# Shaping a minibinder for archaeal ribosomal protein S8

The target is the archaeal 30S ribosomal protein S8, an RNA-binding component of the small ribosomal subunit. Its binding site combines a helix bearing leucines and lysines with neighboring strands and loops. All structures and binding effects described here are inferred by computation, and none has been measured.

Target sequence: MKNIVKMSQDIVADALNQIMNAKKAGKDSVKLKRHSKFLLSLLALGKLKGYISDYSLKEKNLKIKFSNLNFCKAVKPRYVVKILNMDKYVKRYLPARDIGALIITTNQGLMTHQTALDKNLGGSLIAYFY

Starting binder, 73 residues: QPKTLAQLVREHPDLYGNLYGPEAQRIYRQVKRELPNGTIEERIARMRELMPGDPEQVEVMVAMLMIEKAENQ

The two are predicted to dock like this:
């Protein structure tokens, strides 16, 4: 039980750190040896919002290309947030309410903070891009 | 005192929470049933037709199909 939770959080946090390290080195892509359904779902939302230009799996390697990305990081701990408190966390992690994407799991699935607010849903904070 | 399922879902959503909601789960299963031998591109196109108002859930489901494709290679 504990090792499974640590591995899942480590995979996401490690991937986002490697993206930032590659960006700081002047690269526009990174290749990772580990992936998960959770990580790919985050990348899918990052792509929809314009921070990830592409992601693909080939021979168990995950290749990630990014564009228009200034920063990304996993949220630790993964706070469970009621809708009434959502704006507090948006202000904490994002430079402005309408800039960036704070990613949240809800009972209706993984979504951005803007979609969660539109649907009046709270949930658990996972990661952010801006 | 042992943690309830609700507490575990709150604390560990990556293990106990859903990546996609009940409607998205139903549609994903429908697409797999309709296109059991379909290409990833055919299945993605069908999902977009069935969920035009929920683009974030569509993209999460696309990621799931990419994993399936990689695992079937």

At the start, binder helix 4 lies against the target helix that includes Lys37 to Lys49, while Leu19, in a binder loop, forms a backbone hydrogen bond with target Leu110. Each step alters the incumbent, the best design so far, and is compared with it. Changes carry forward only when a variant becomes the incumbent.

## Helix 4 and the surface beneath it

Step 1. Binder Met66 rests against target Tyr55 and Ser56. What does Met66Asn do?

Prediction: The change is predicted to be neutral. The shorter, polar asparagine keeps no steady target contact, and binder Ala63 loses touch with target Leu40, so these contacts appear dispensable here.

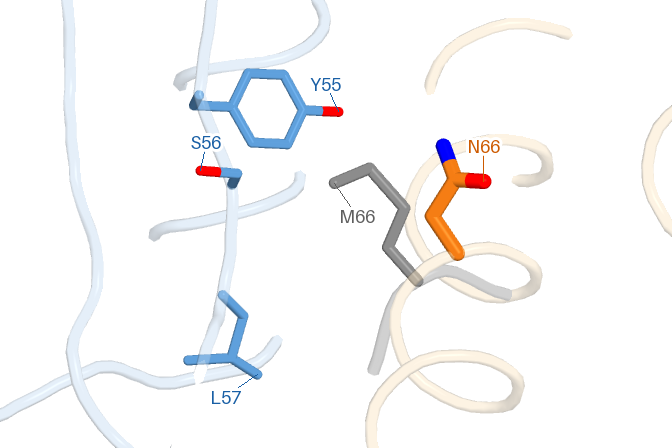
Met66Asn near target Tyr55, Ser56 and Leu57, with the old side chain gray, the new one orange and target residues blue. Here and below, any dashes link polar atoms that lie close in one sampled model; the text counts only contacts that most of the models share.

Step 2. Binder Gln57 hydrogen-bonds to the backbone of target Leu110, and binder Glu59 lies against target Ala44 and Leu48. How does Gln57Val/Glu59Phe fare?

Prediction: It underperforms severely in silico, and the binder cannot be placed reliably. Valine's side chain cannot make the hydrogen bond, and phenylalanine may crowd the target helix, but either change could be responsible.

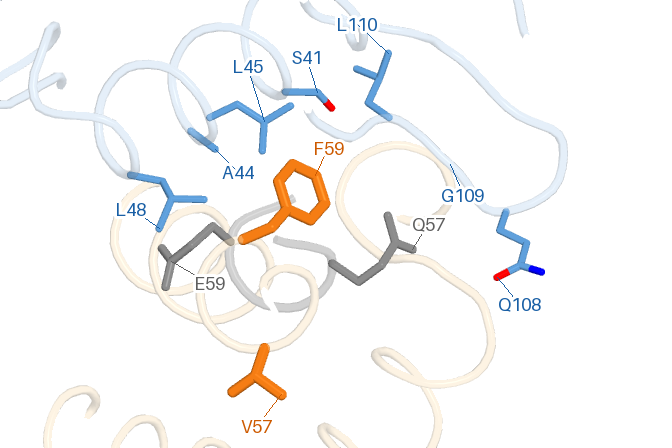
Gln57Val/Glu59Phe with target Ala44, Leu48 and Leu110.

Step 3. What about Glu59Asp alone, which shortens the side chain facing target Ala44 and Leu48?

Prediction: This is computed to be highly unfavorable, leaving the binding arrangement uncertain. Since the charge is unchanged, glutamate's extra methylene probably matters, either for reaching the target or because glutamate suits a helix better than aspartate.

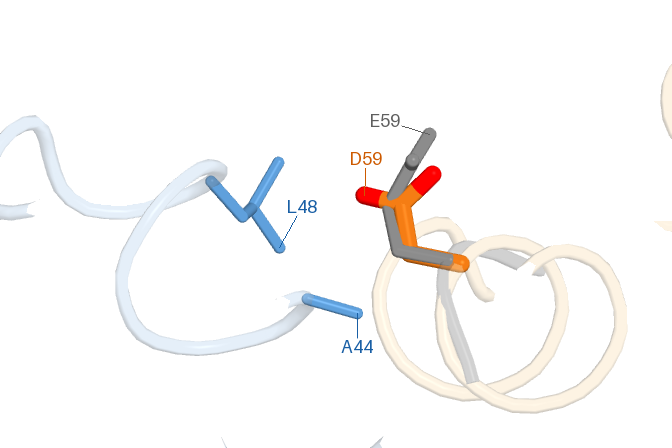
Glu59Asp beside target Ala44 and Leu48.

Step 4. How does Met66Ile affect the position that meets target Tyr55 and Ser56?

Prediction: The variant outperforms the starting design in silico and becomes the incumbent. Ile66 retains only the Tyr55 contact, while binder Ile67 gains one with target Leu57. A compact, branched side chain may seat this end of the helix more snugly in this design.

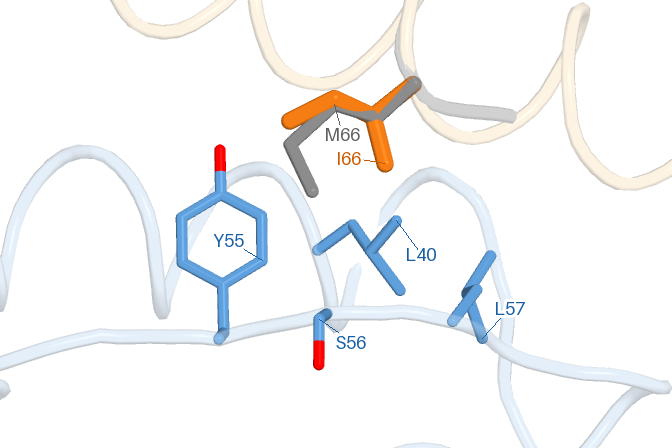
Met66Ile among target Leu40, Tyr55, Ser56 and Leu57.

## The amino-terminal region and the supporting scaffold

Step 5. Binder Leu5, in helix 1, and Ile44, in helix 3, have no consistent target partners. What follows from Leu5Gln/Ile44Thr?

Prediction: The pair is predicted to be beneficial, and both changes carry forward. Neither new residue engages the target steadily, and binder Ile67 loses its contact with target Leu57. Both positions become more polar, but the contacts do not explain the gain.

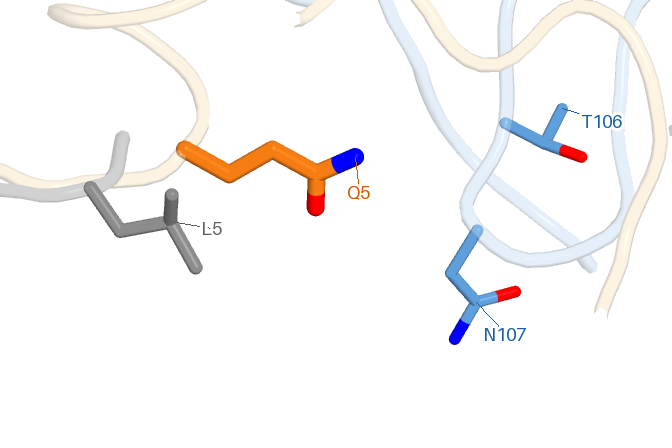
Leu5Gln near target Thr106 and Asn107, with the old binder superimposed on the new pose.

Step 6. Gln1, at the binder's tip, makes no lasting target contact. Does Gln1Ser matter?

Prediction: The swap is predicted to be harmless, though it offers no advantage. Serine finds no partner either, as might be expected at a loose chain end.

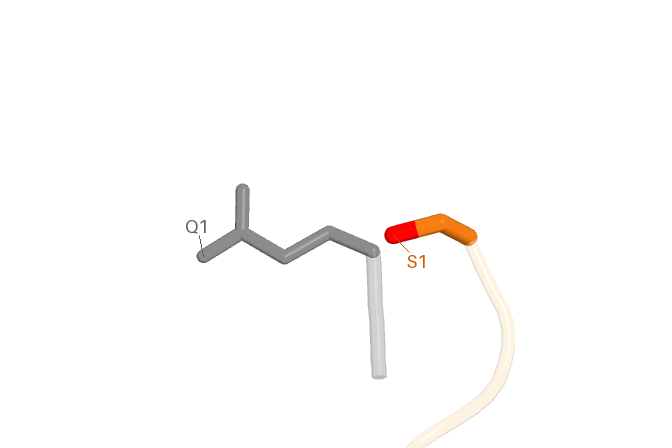
Gln1Ser, with no target residue close enough to draw.

Step 7. Binder Pro2 has no steady target contact, and Tyr20 only grazes target Gln108 and Gly109. What is the effect of Pro2Glu/Tyr20Met at these loop positions?

Prediction: Together they are predicted to stabilize the complex, giving a new incumbent. Glu2 lies against target Tyr79 and Tyr89 and hydrogen-bonds to the latter, while Met20 just brushes target Gly109. Binder Leu19 gains packing against target Leu110, as does binder Pro22 against target Gln108. The benefit could come from the new terminal contacts, a better-seated loop, or both.

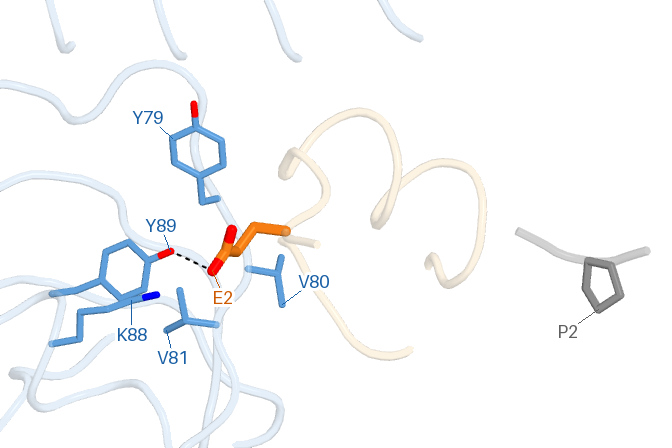
Pro2Glu near target Tyr79, Val80 and Tyr89, with the old binder overlaid on the new pose.

Step 8. In binder helix 1, Ala6 and Val9 each skim target Val5. What happens with Ala6Trp/Val9Ala?

Prediction: The variant roughly matches the incumbent in silico. Neither replacement holds a target contact, suggesting that the light touch on Val5 contributes little.

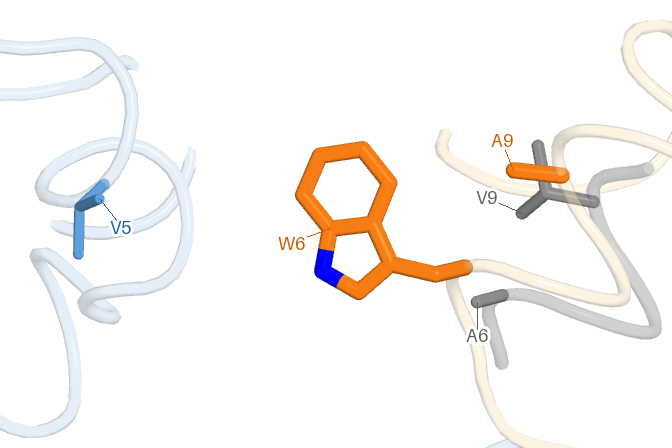
Ala6Trp/Val9Ala beside target Val5.

## The face of helix 4 and the start of helix 2

Step 9. Binder Ala63 sets its methyl group against target Leu40. How does the interface respond to Ala63Tyr?

Prediction: The change is predicted to be strongly deleterious. Tyr63 reaches target Ala44 and Tyr55 and hydrogen-bonds to target Lys47, but binder Val60, Ile66 and Ala70 lose their respective contacts with target Ser41, Tyr55 and Leu57. The ring probably props the helix away, trading packing along its length for local contacts.

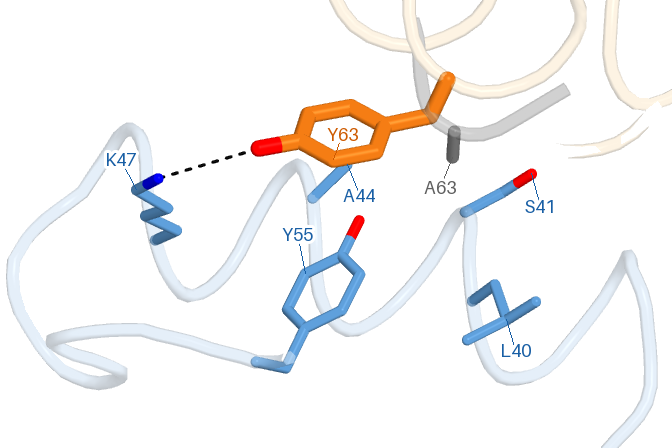
Ala63Tyr among target Leu40, Ala44, Lys47 and Tyr55.

Step 10. Pro22, in binder helix 2, leans on target Gln108. What comes of Pro22Ser?

Prediction: The effect is computed to be neutral. Serine gives up the contact, which therefore seems to be a minor one.

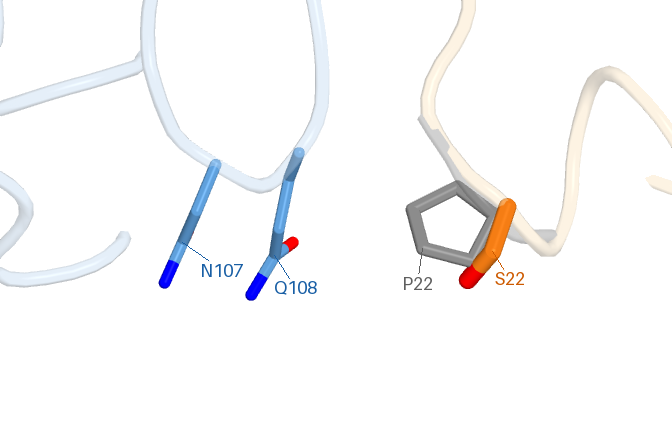
Pro22Ser near target Asn107 and Gln108.

Step 11. Near the end of helix 4, binder Ala70 meets target Leu57. Does Ala70Val make a difference?

Prediction: It is predicted to be neither helpful nor harmful. Valine meets the same leucine, so there appears to be spare room here, with little reward for filling it.

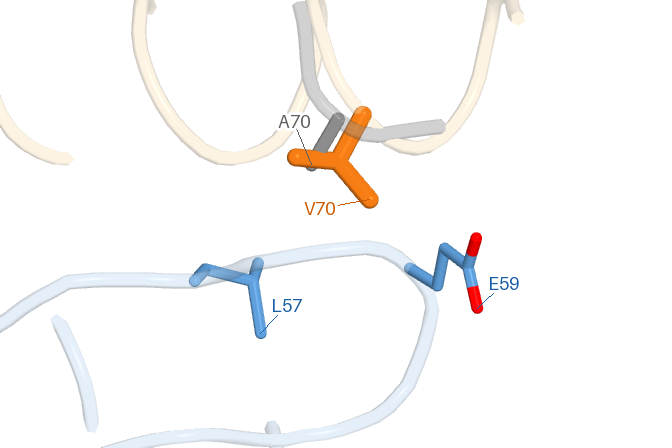
Ala70Val with target Leu57 and Glu59.

Step 12. Binder Ile67 sits against target Lys37 and Leu40. How does the isomer swap Ile67Leu compare?

Prediction: The two designs perform alike in silico. Leucine preserves both contacts, suggesting that this patch accepts either branching pattern in a nonpolar side chain of this size.

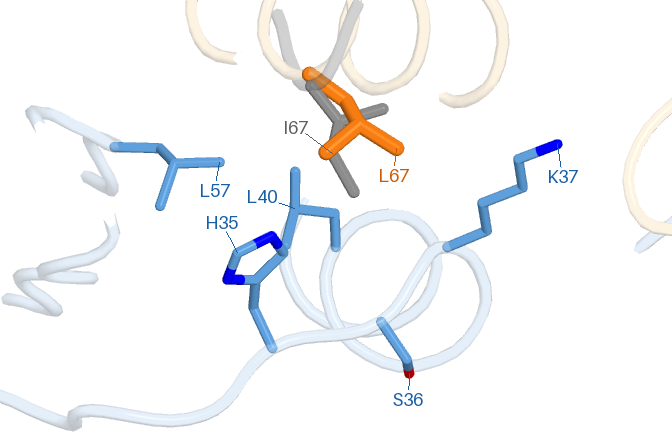
Ile67Leu near target Lys37, Leu40 and Leu57.

## Around the rim

Step 13. In the incumbent, binder Thr4 lightly touches target Pro77, and Gln5 by now rests on target Arg78. What does Thr4Ser/Gln5Arg bring?

Prediction: The pair is predicted to be neutral. The binder shifts, and neither new residue keeps a steady contact. Arginine may be repelled by target Arg78, but no net cost is apparent.

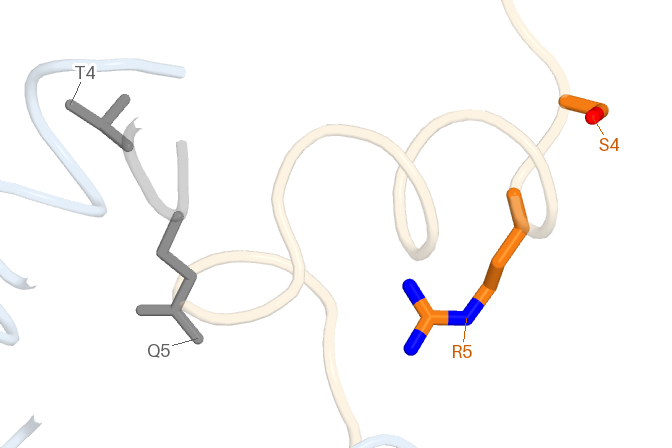
Thr4Ser/Gln5Arg, with the old binder overlaid on the new pose and no target residue near enough to draw.

Step 14. Binder Gln57 bonds to the backbone of target Leu110, and Ala70 touches target Leu57. What if both become aromatic, in Gln57Phe/Ala70Trp?

Prediction: The variant is about level with the incumbent in silico. Phe57 exchanges the hydrogen bond for packing against target Gln108, Met111 and Lys119. Trp70 contacts target His35, Leu57 and Glu59, hydrogen-bonding to that glutamate's backbone, while binder Pro22 loses target Gln108. Gains and losses may cancel.

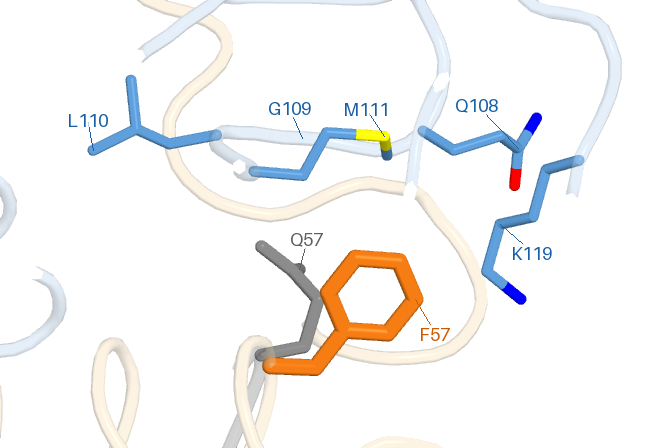
Gln57Phe among target Gln108, Leu110, Met111 and Lys119.

Step 15. Binder Ile66 lies against target Tyr55. What happens when Ile66Met restores the starting residue?

Prediction: The reversal is predicted to be harmless, though Ile66 stays in the incumbent. Methionine also reaches Tyr55. Isoleucine's advantage in step 4 thus seems to depend on the rest of the binder, which has since changed.

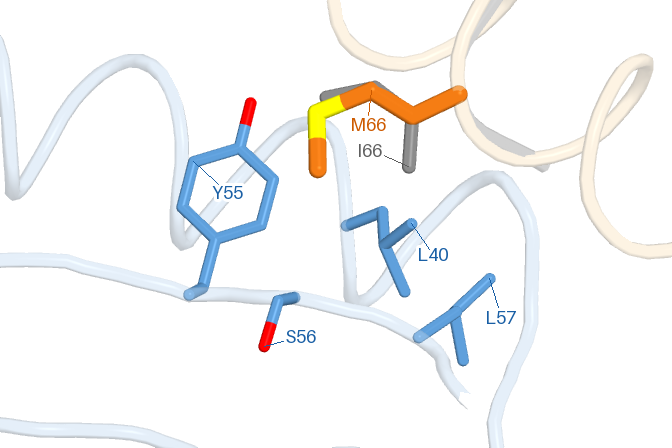
Ile66Met near target Leu40, Tyr55 and Leu57.

## The binder's loops and the middle of helix 4

Step 16. Binder Glu2 engages target Tyr79 and Tyr89, while Gly21 now only brushes target Gln108 and Gly109. How does Glu2Met/Gly21His fare?

Prediction: It is predicted to destabilize the complex greatly, and no dependable arrangement emerges. Glycine permits backbone angles that other residues resist, so histidine may distort the loop carrying binder Leu19. Its effect cannot be separated from that of Glu2Met, however.

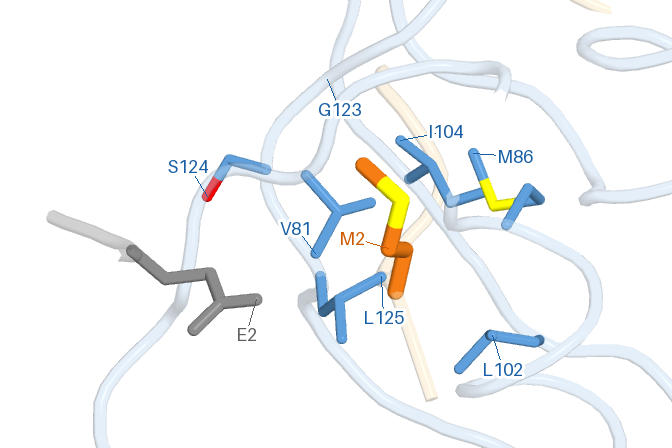
Glu2Met near target Val81, Met86 and Ile104, with the variant superimposed on the earlier design's pose.

Step 17. Binder Ala63 and Met64 contact target Leu40 and Lys37, respectively. What results from Ala63Leu/Met64Tyr?

Prediction: The combination is computed to be very unfavorable. Leu63 touches target Leu40, Ser41 and Tyr55, and Tyr64 stays on Lys37. Binder Glu56 gains packing with target Met111 but loses it with Thr115, while binder Glu59 and Val60 part from target Ala44 and Ser41, respectively. As in step 9, bulk at position 63 may displace the helix, although Tyr64 could share the blame.

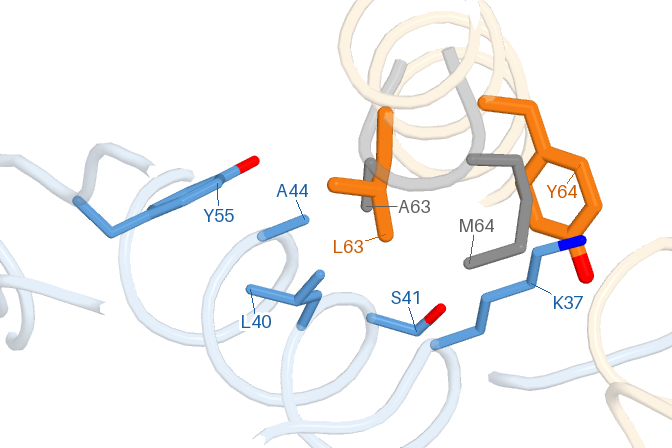
Ala63Leu/Met64Tyr with target Lys37, Leu40, Ser41 and Tyr55.

Step 18. Binder Val60 nestles against target Ser41 and Leu45, and Glu2 against target Tyr79 and Tyr89. What does Glu2Ile/Val60Phe do?

Prediction: The variant underperforms by a wide margin in silico, with no trustworthy placement on the target. Phenylalanine is plausibly too large for the space between the helices, though a contribution from Ile2 cannot be excluded.

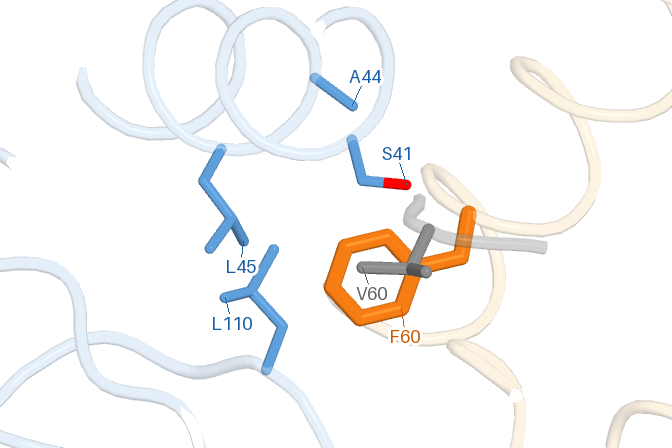
Val60Phe among target Ser41, Ala44, Leu45 and Leu110.

Step 19. What does Glu2Phe do on its own, replacing the side chain that touches target Tyr79 and hydrogen-bonds to Tyr89?

Prediction: The change is predicted to be neutral. The binder shifts, and Phe2 has no stable target contact. Glu2 therefore seems replaceable, which casts suspicion on Gly21His and Val60Phe in steps 16 and 18 without proving either responsible.

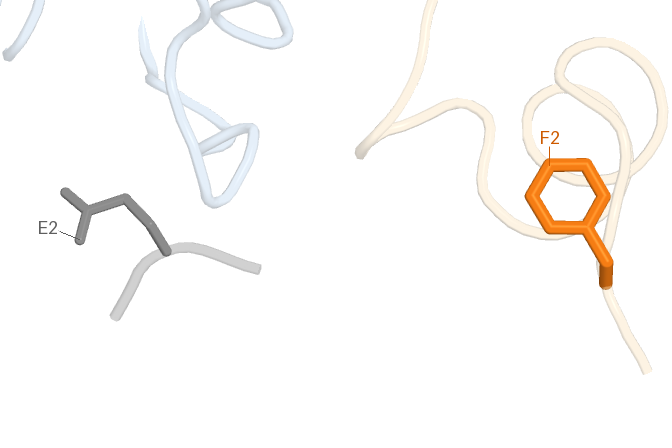
Glu2Phe, with the old binder laid over the new pose and no target residue within drawing range.

## What the target wants from a binder

The best design overall comes from step 7 and carries Pro2Glu/Leu5Gln/Tyr20Met/Ile44Thr/Met66Ile. It far outperforms the start in silico, and its interface is modelled with confidence.

Final binder: QEKTQAQLVREHPDLYGNLMGPEAQRIYRQVKRELPNGTIEERTARMRELMPGDPEQVEVMVAMLIIEKAENQ

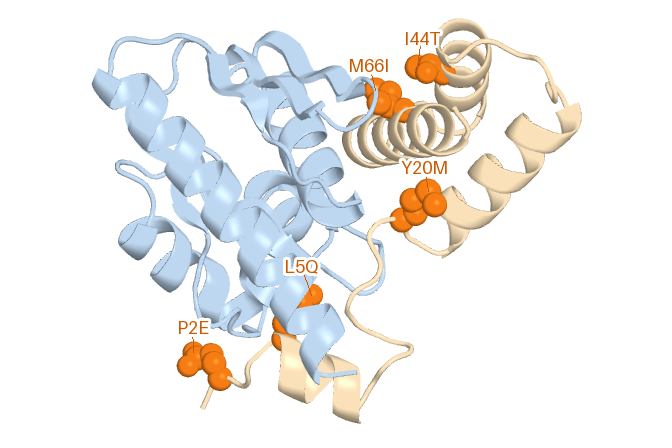
The whole final complex, with the target pale blue, the binder pale orange and side chains that differ from the start as orange spheres.

The predictions favor an interface carried by binder helix 4. Its middle appears to need a close fit: glutamate at 59 to reach target Ala44 and Leu48, probably a compact residue such as valine at 60, and a small one such as alanine at 63. Farther along there is more freedom, with isoleucine or methionine at 66, isoleucine or leucine at 67, and alanine or valine at 70 all suiting the final design.

In the model, binder Asp54 and Glu56 form salt bridges with target Lys119 and Lys49, respectively, and Glu56 also hydrogen-bonds to target Thr112 and Thr115. Binder Leu19 fits against target Lys37, Phe38, Ser41 and Leu110. No step varies these three binder residues, so the case for two acids and a nonpolar loop anchor rests on contacts alone.

Elsewhere in the binder, the predictions favor Gln5 with Thr44 and Glu2 with Met20, each only as a pair, and suggest keeping Gly21. They weigh against shortening Glu59 or adding bulk at 63, and probably at 60, where a larger side chain risks disturbing the fit of the whole helix.